# Side-chain replacements in a minibinder against phosphoglycerate mutase

The target was the 2,3-diphosphoglycerate-dependent phosphoglycerate mutase from Alteromonadales.

Target sequence: MKTTLYLARHGQTKWNKVQRFQGQLDSNLTQVGKQQSEQLALSLANQQIDLIVSSTLGRAVDSALICQRILNTPIARLNDLTERDLGSWQGQYIAAIKSDENYHEILHQFTEITPPSGESAISCGSRIYQALKELANNHCNKNILVIFHGEALRCFLAKLGHNSTDNAYELFDNACLLPLTYRHDDDSFQLAR

Starting binder sequence: MSEWLELLEALLEWKANNIAATRAIIAAEPTENSREALEIYQKGYRRVYRAYEKELERIRRAQ

Predicted starting complex, target first:
């Protein structure tokens, strides 16, 4: 028995466009972000998507609502799918933070180091892993579109052993899509090919 | 085979599909927003392709 998770990052927001950290804060989808969300849904039109699940952050909810209108699919939200809490970095411009001595470790590696008052990559990866595992276990033999966040996706993949020297924003564009299967027999995530 | 290489291949495949779908949308009803989305997807594809080449070369050097 398998559950297929179509993992996706929300569409472009105003703060993505101007390179401001969001984390647990939120900003509105741009018109490009709405277009990206529409295109994401259209790319899945030939898949049998049984459920759309999103993070509770507004940018993910809004992206999911656009997808829902095109796919005509039930929608739900999971609070544990929210973006990595970036603490005091939230709302600041990336350029202002790049000189922080821990910048590379926090955003490029998989460690316990946190932005001040924030969440570590390891903690974020564990949170997303448990949320996706629980979601899959509740939906045997289903195809689920999961709309959440780029840094959360990076941390989750690192938890699975898929480490990189590149940060999430270089690899996981707004509205990018990565299908994974969850195998119930051995509780493992695998790339869907 | 490297699991990281397989992940990068999956990302490239989906980005290529997104590029093709965006070109079809533009051909049917061009807008400034859809053209901007295409440019974003093309840049993203090139970034992932560079990561893919780096990983492939790492694997070849280890052999």
């Amino acid at each position: 028995m398998k559950t297929t998770l179509y993992l996706a990052r929300h569409g472009q927001t105003k703060w993505n466009k101007v390179q401001r950290f969001q984390g647990q804060l939120d900003s509105n989808l741009t018109q490009v972000g709405k277009q990206q969300s529409e295109q994401l849904a259209l790319s899945l039109a030939n898949q049998q998507i049984d459920l759309i699940v999103s993070s509770t952050l507004g940018r993910a909810v809004d992206s999911a609502l656009i997808c829902q209108r095109i796919l005509n699919t039930p929608i739900a939200r999971l609070n544990d799918l929210t973006e990595r809490d970036l603490g005091s970095w939230q709302g600041q411009y990336i350029a202002a933070i790049k000189s922080d001595e821990n910048y590379h470790e926090i955003l490029h590696q998989f460690t316990e180091i946190t932005p001040p008052s924030g969440e570590s990559a390891i903690s974020c990866g564990s949170r997303i892993y448990q949320a996706l595992k629980e979601l899959a276990n509740n939906h045997c033999n289903k195809n689920i579109l999961v709309i959440f966040h780029g840094e959360a996706l990076r941390c989750f993949l690192a938890k699975l052993g898929h480490n990189s020297t590149d940060n999430a924003y270089e690899l996981f564009d707004n509205a990018c899509l990565l299908p994974l299967t969850y195998r119930h027999d051995d509780d493992s995530f695998q790339l869907a090919r | 085979m490297s699991e990281w290489l397989e992940l990068l291949e999956a990302l490239l495949e989906w980005k290529a599909n997104n590029i093709a779908a965006t070109r079809a949308i533009i051909a049917a009803e061009p807008t400034e927003n859809s053209r901007e989305a295409l440019e974003i997807y093309q840049k993203g594809y090139r970034r992932v392709y560079r990561a893919y080449e780096k990983e492939l070369e790492r694997i070849r050097r280890a052999q």

All structures and binding effects described here were inferred by computation, not observed in experiments.

## 1. Leu7Glu/Ala37Met

In the Leu7Glu/Ala37Met variant, predicted recognition of the target was far poorer than in the starting design, which remained the template. Leu7, in binder helix 1, had rested against target Leu157, Leu178 and Leu191, while Ala37, in helix 2, had only grazed target Val32. The variant could not be placed reliably on the target, so its contacts were unknown. A charge among three leucines was a plausible cause, although the two replacements were not separated.

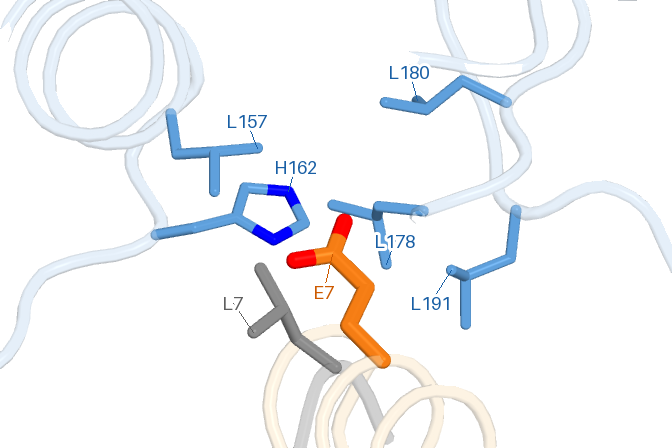
Leu7Glu near target Leu157, Leu178 and Leu191, with the old side chain in gray, the new one in orange and target residues in blue. The close-ups each come from a single predicted structure, whose polar contacts are dashed; the description keeps to bonds found in a majority of the models.

## 2. Leu11Trp/Trp14Met

Leu11Trp/Trp14Met was predicted to make a much looser binder than the template and was dropped. In helix 1, Leu11 had contacted target Phe172 and Leu178, and Trp14 had lain against target Leu44, Leu177 and Pro179. No dependable binding arrangement emerged for the variant. Tryptophan may have been too bulky at position 11, but the replacement at 14 could also have contributed.

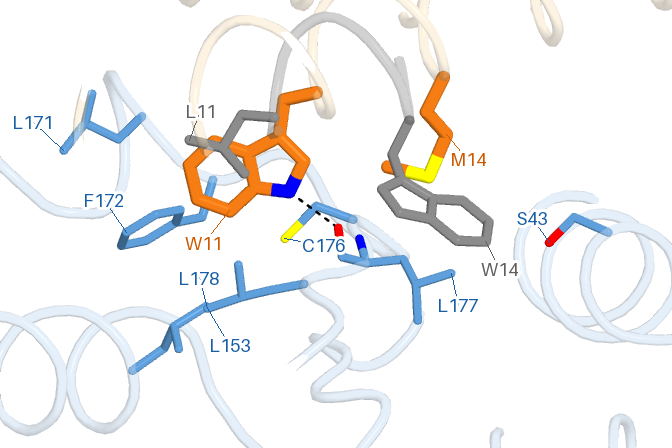
Leu11Trp/Trp14Met with target Phe172, Cys176, Leu177 and Leu178.

## 3. Ala37Leu

The modelled interface of Ala37Leu with the target was better than that of the template, and this variant became the new template. Alanine had scarcely reached target Val32 from helix 2, whereas leucine lay against Val32, Gln35 and Gln36 on a target helix. The longer nonpolar side chain probably filled a gap, covering the valine and the methylene groups of the glutamines.

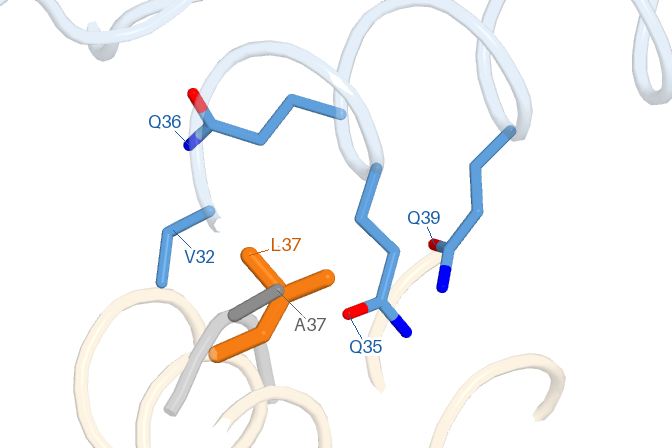
Ala37Leu with target Val32, Gln35, Gln36 and Gln39.

## 4. Trp14Ile/Ser34Leu

Binding was computed for Trp14Ile/Ser34Leu, and the pair hurt it, so neither replacement was kept. In this template, Trp14 had touched target Leu40, Ser43, Cys176 and Leu177 and hydrogen-bonded to the backbone of Ala175. Isoleucine retained only the Leu177 contact. In helix 2, Leu34 exchanged the serine's hydrogen bond to target Gln35 for simple packing. Each replacement removed a hydrogen bond, and either might have accounted for the decline.

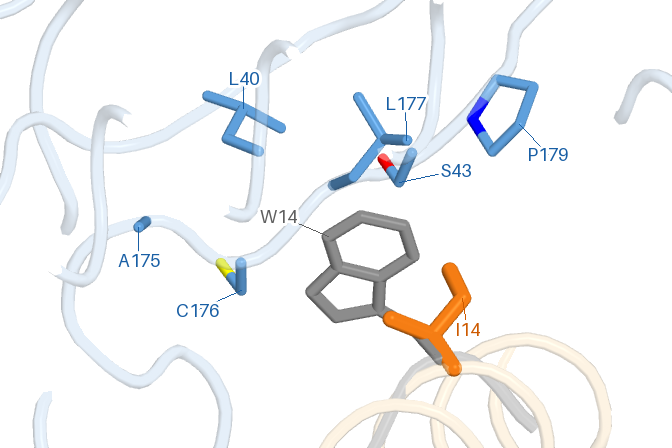
Trp14Ile with target Leu40, Ser43, Ala175, Cys176 and Leu177.

## 5. Gly44Lys

Relative to the template, Gly44Lys greatly weakened the predicted association with the target and was discarded. The glycine, in helix 2, had made marginal contact with target Asp173. Lysine pressed against that residue and hydrogen-bonded to the backbone of target Tyr169, but binder Arg47 lost its salt bridge to Asp173 and its hydrogen bond to the target Glu170 backbone. A long side chain apparently crowded a place where the two proteins came close.

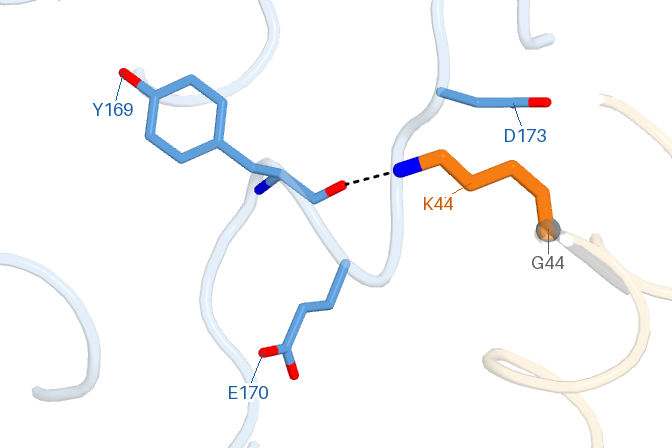
Gly44Lys with target Tyr169, Glu170 and Asp173.

## 6. Tyr41Asn

Tyr41Asn left the design about as good a binder in the prediction, and the template stayed unchanged. The helix 2 tyrosine had brushed target Gln36 and Gln39, and asparagine brushed only Gln39. Elsewhere, binder Glu9 gained a salt bridge to target Arg193. The aromatic ring seemed to contribute little in this template.

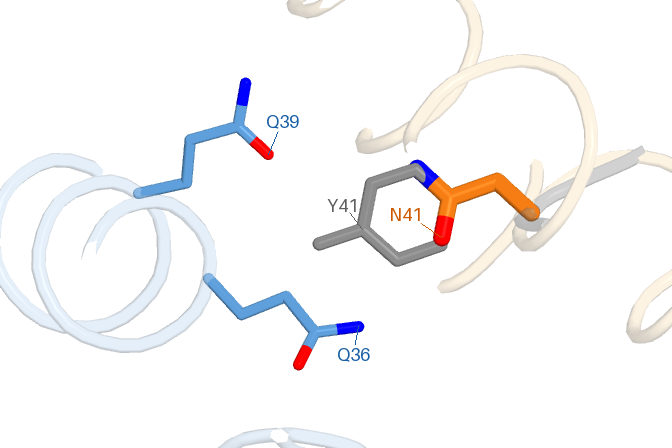
Tyr41Asn with target Gln36 and Gln39.

## 7. Ala10Leu/Ser34Asn

In the Ala10Leu/Ser34Asn variant, computed recognition of the target was intact but no better, and the pair was not carried forward. Ala10, in helix 1, had hardly met target Leu178, while leucine reached Leu178, Leu191 and Arg193. Asn34 preserved the hydrogen bond to target Gln35. Binder Glu9, Lys15 and Tyr41 also gained contacts, but Leu37 lost its packing against Gln35. More contact did not amount to a better design, perhaps because gains and losses offset each other.

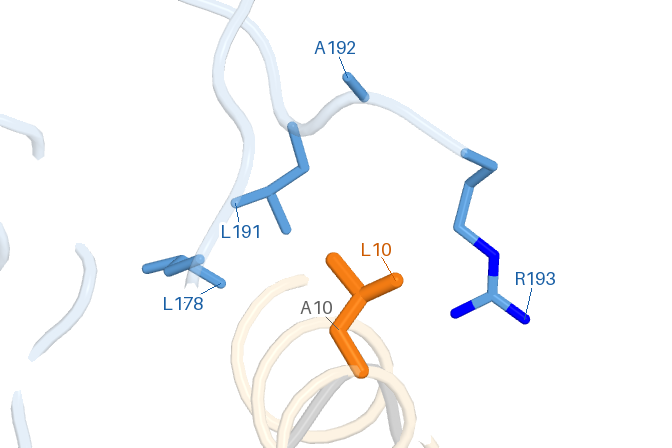
Ala10Leu with target Leu178, Leu191 and Arg193.

## 8. Trp14Asn/Ile25Arg

Trp14Asn/Ile25Arg was predicted to make a tighter binder, and both helix 1 replacements joined Leu37 in the template. Asn14 gave up the tryptophan's contacts with target Leu40 and Ser43, stayed against Cys176 and Leu177, and hydrogen-bonded to the backbone of Leu177 instead of Ala175. Ile25 had leaned on target Gln39, whereas arginine lay along Gln35 and formed a salt bridge with Glu38.

A small amide suits an exposed strand backbone, and arginine suits an acidic neighbor, so either could have helped. Binder Trp4 and Asn33 also gained packing, while Glu3 lost a hydrogen bond to target His162.

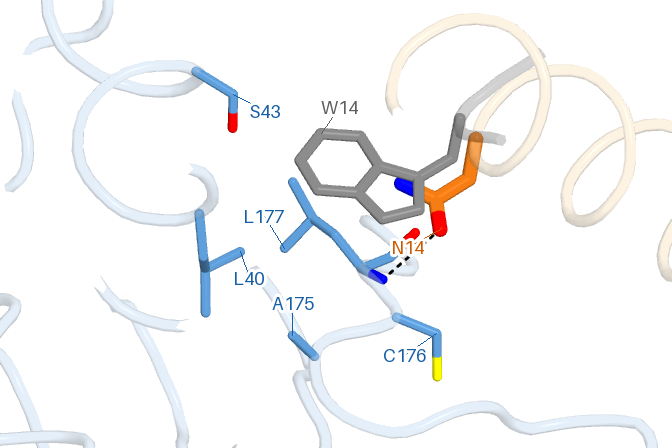
Trp14Asn with target Leu40, Ser43, Ala175, Cys176 and Leu177.

## 9. Glu9Trp/Thr22Ser

The predicted interface for Glu9Trp/Thr22Ser was worse than that of the template, which was retained. In helix 1, Glu9 had formed a salt bridge with target Arg193, and tryptophan found no lasting partner. Further along that helix, Ser22 kept the threonine's hydrogen bond to target Gln39. Binder Ser34 lost its bond to target Gln35, while Asn18, Ala21 and Lys54 gained contacts. These mixed changes did not single out a cause.

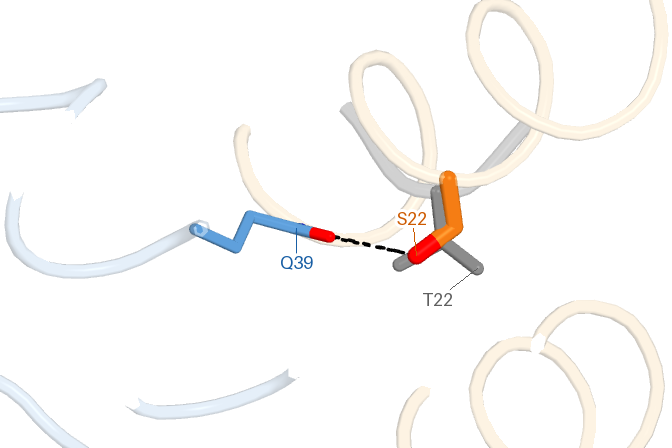
Thr22Ser with target Gln39.

## 10. Leu37Phe

Binding was modelled for Leu37Phe, which hurt it severely, so leucine stayed. Phenylalanine kept the contacts with target Val32, Gln35 and Gln36 and added Gln39. However, binder Arg25 and Ser34 lost contacts with Gln35, and Trp4 with target Asn163, although Asn18 and Lys54 gained hydrogen bonds. With leucine favored over both alanine and phenylalanine, the site appeared to have a preferred size, beyond which a rigid ring disturbed its neighbors.

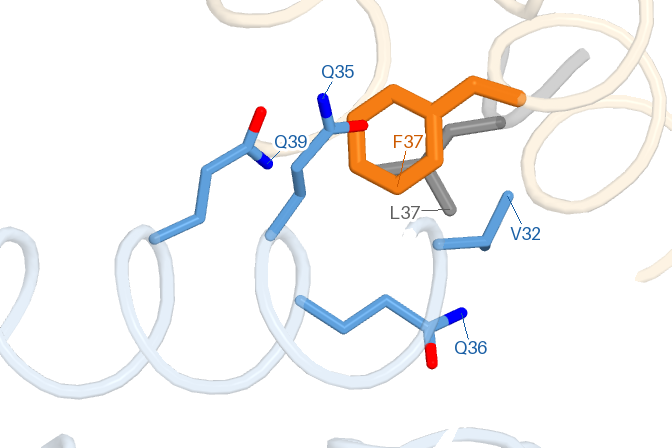
Leu37Phe with target Val32, Gln35, Gln36 and Gln39.

## 11. Ala21Ser

Relative to the template, Ala21Ser did not appreciably alter the computed association and was not adopted. Both side chains only skimmed target Gln39 from helix 1, and the added hydroxyl made no hydrogen bond to the target. Binder Leu11 and Lys15 picked up contacts with target Leu171, and Tyr41 with target Asp173, without evident benefit.

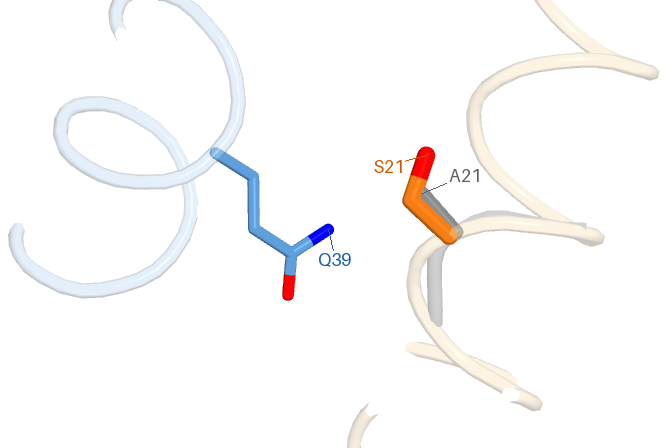
Ala21Ser with target Gln39.

## 12. Asn33Trp/Val48Trp

Asn33Trp/Val48Trp left the design a much weaker predicted binder, and both helix 2 replacements were rejected. Asn33 had sat against target Val32, but tryptophan lay against Gln31 and Gln35 instead. Val48 had lightly touched target Leu171, whereas Trp48 spread over Asp166, Glu170 and Leu171 and hydrogen-bonded to the Glu170 backbone. The added contacts did not explain the decline, though either large ring might have kept the helix from seating well.

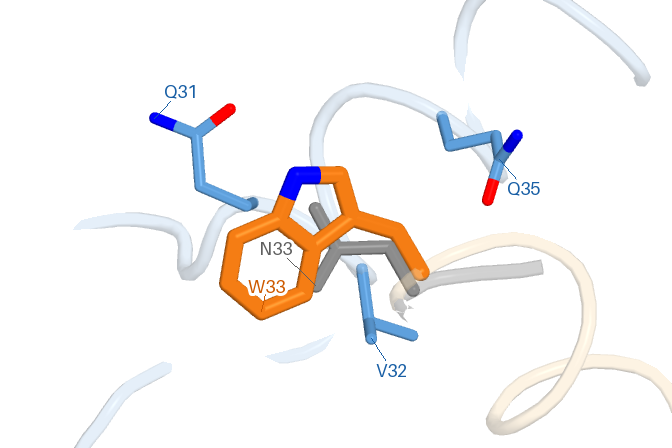
Asn33Trp with target Gln31, Val32 and Gln35.

## 13. Glu3Lys

In the Glu3Lys variant, predicted recognition of the target was better, and Lys3 entered the template. Near the start of helix 1, glutamate had contacted target His162 through packing and a backbone hydrogen bond. Lysine kept both, added packing against target Gly161 and hydrogen-bonded to the Leu160 backbone. Its amino group can donate a hydrogen bond to a backbone carbonyl, as a carboxylate cannot, which may explain the gain. Binder Trp4, Leu11 and Lys15 also gained contacts, suggesting a better seated helix.

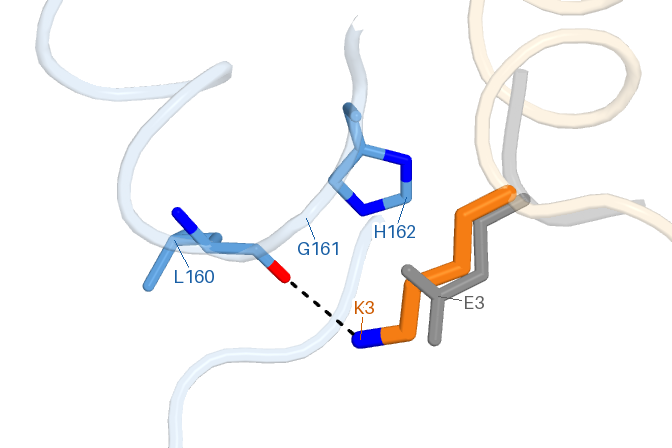
Glu3Lys with target Leu160, Gly161 and His162.

## 14. Arg25Asn

Arg25Asn was predicted to make the binder neither tighter nor looser, and arginine was retained. Packing against target Gln35 and the salt bridge to Glu38 gave way to a hydrogen bond with Gln39. One polar contact seemed able to stand in for another here. This left open which half of Trp14Asn/Ile25Arg had mattered, since isoleucine was not restored.

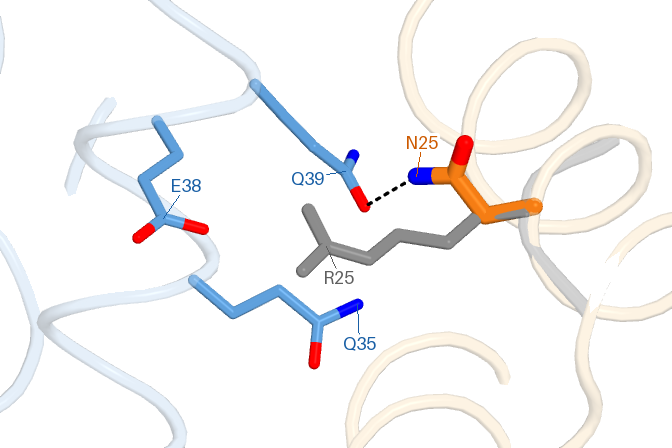
Arg25Asn with target Gln35, Glu38 and Gln39.

## 15. Glu9Asp

The computed interface for Glu9Asp was about equal to that of the template, which kept Glu9. The shorter aspartate lost the salt bridge to target Arg193 and made no stable contact, and binder Glu13 lost its bridge to the same arginine. These pairs probably contributed little, as is common for salt bridges exposed to water. Loss of the Glu9 bridge was therefore an unlikely sole explanation for the Glu9Trp/Thr22Ser result.

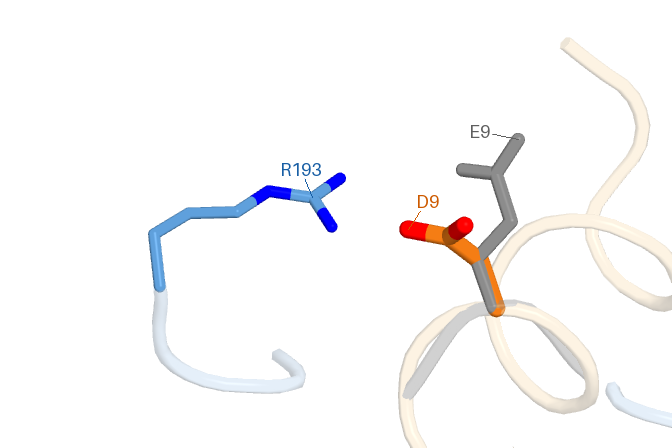
Glu9Asp with target Arg193.

## 16. Leu7Glu

Binding was computed for Leu7Glu alone, which hurt it, and the template kept leucine. Leu7 had nestled among target Leu157, His162, Phe172, Leu178 and Leu191. Glutamate hydrogen-bonded to His162 but packed only against that residue and Leu178, and binder Trp4 and Arg47 lost contacts too. The new bond presumably could not repay the cost of putting a charge in a hydrophobic patch. The decline was smaller than with Leu7Glu/Ala37Met, but the templates differed, so the gap could not be assigned to Met37.

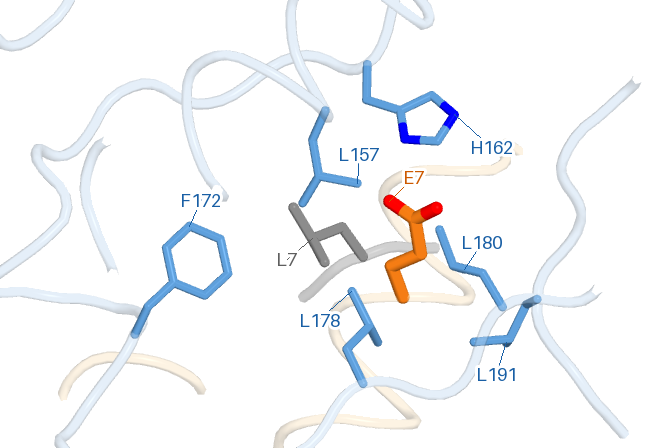
Leu7Glu with target Leu157, His162, Phe172, Leu178 and Leu191.

## 17. Lys3Glu/Leu37Ala

Relative to the template, Lys3Glu/Leu37Ala sharply weakened the modelled association and was set aside. Glu3 stayed against target Gly161 and His162 but lacked the hydrogen bond to the Leu160 backbone. Ala37 left target Gln36 and kept only faint contact with Val32 and Gln35. Binder Lys15 and Tyr41 lost hydrogen bonds, while Asn18 and Arg47 gained polar contacts. The outcome agreed with the separate gains from Ala37Leu and Glu3Lys, both undone here.

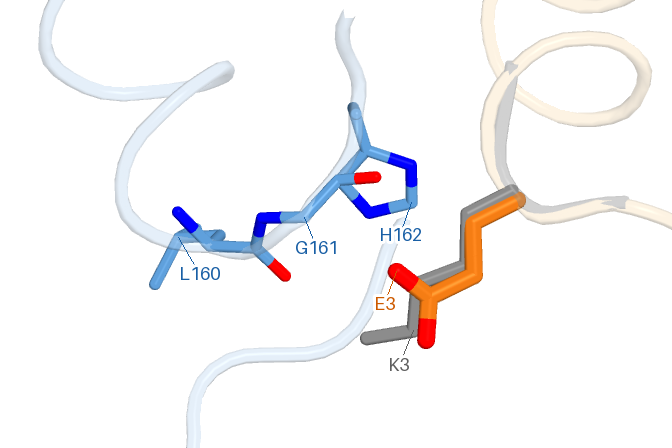
Lys3Glu with target Leu160, Gly161 and His162.

## 18. Asn33Asp

Asn33Asp left the design an equally good predicted binder, or nearly so, and the template did not change. Aspartate rested against target Val32 as asparagine had. The two are similar in shape, and the added charge seemed to matter little at this position.

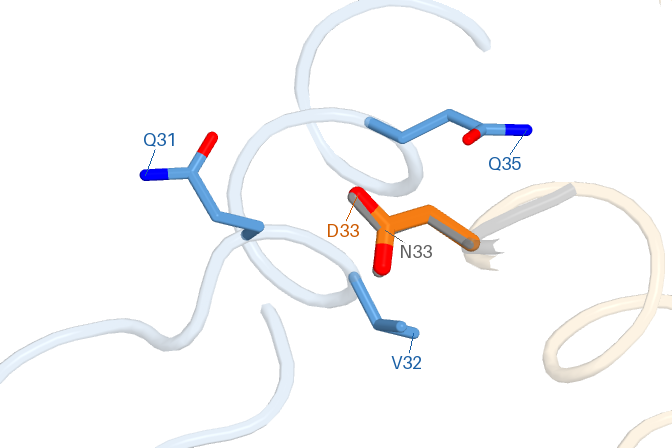
Asn33Asp with target Gln31, Val32 and Gln35.

## The best design and what the target favored

The best design was variant 13, carrying Glu3Lys/Trp14Asn/Ile25Arg/Ala37Leu. It was predicted to bind far better than the starting design, and its interface was modelled with confidence.

Final binder sequence: MSKWLELLEALLENKANNIAATRARIAAEPTENSRELLEIYQKGYRRVYRAYEKELERIRRAQ

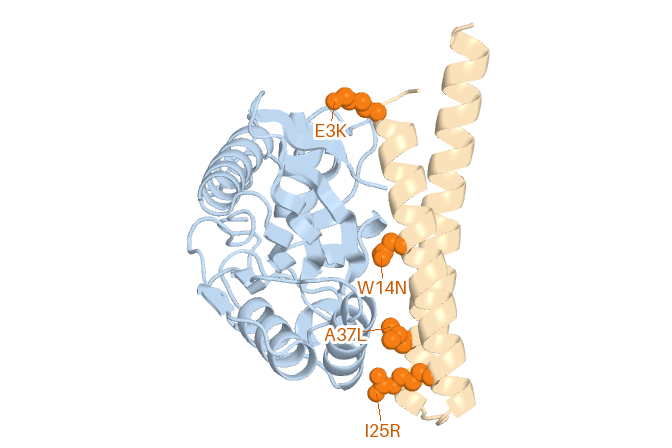
The final complex, with the target in pale blue, the binder in pale orange and the side chains that differ from the start as orange spheres.

On binder helix 1, the predictions favored a nonpolar Leu7 in the patch formed by target Leu157, Phe172, Leu178 and Leu191. Binder Trp4 and Leu11 packed alongside it, although neither was tested alone. On either side, they favored hydrogen bonds to the target backbone, from Lys3 to Leu160 and from Asn14 to Leu177, with the benefit of Asn14 seen only together with Arg25.

Against the target helix bearing Val32 and Gln39, they favored a medium-sized aliphatic residue, leucine, at binder position 37, and accepted either arginine or asparagine at 25. Binder positions 9, 21, 33 and 41 tolerated the small polar or acidic replacements tried.

The predictions argued against glutamate at binder positions 3 and 7, alanine or phenylalanine at 37, and lysine in place of Gly44. Every variant that introduced tryptophan also fared worse, though each carried two replacements. Overall, they favored side chains matched to the size and polarity of their site over those that merely touched more of the target.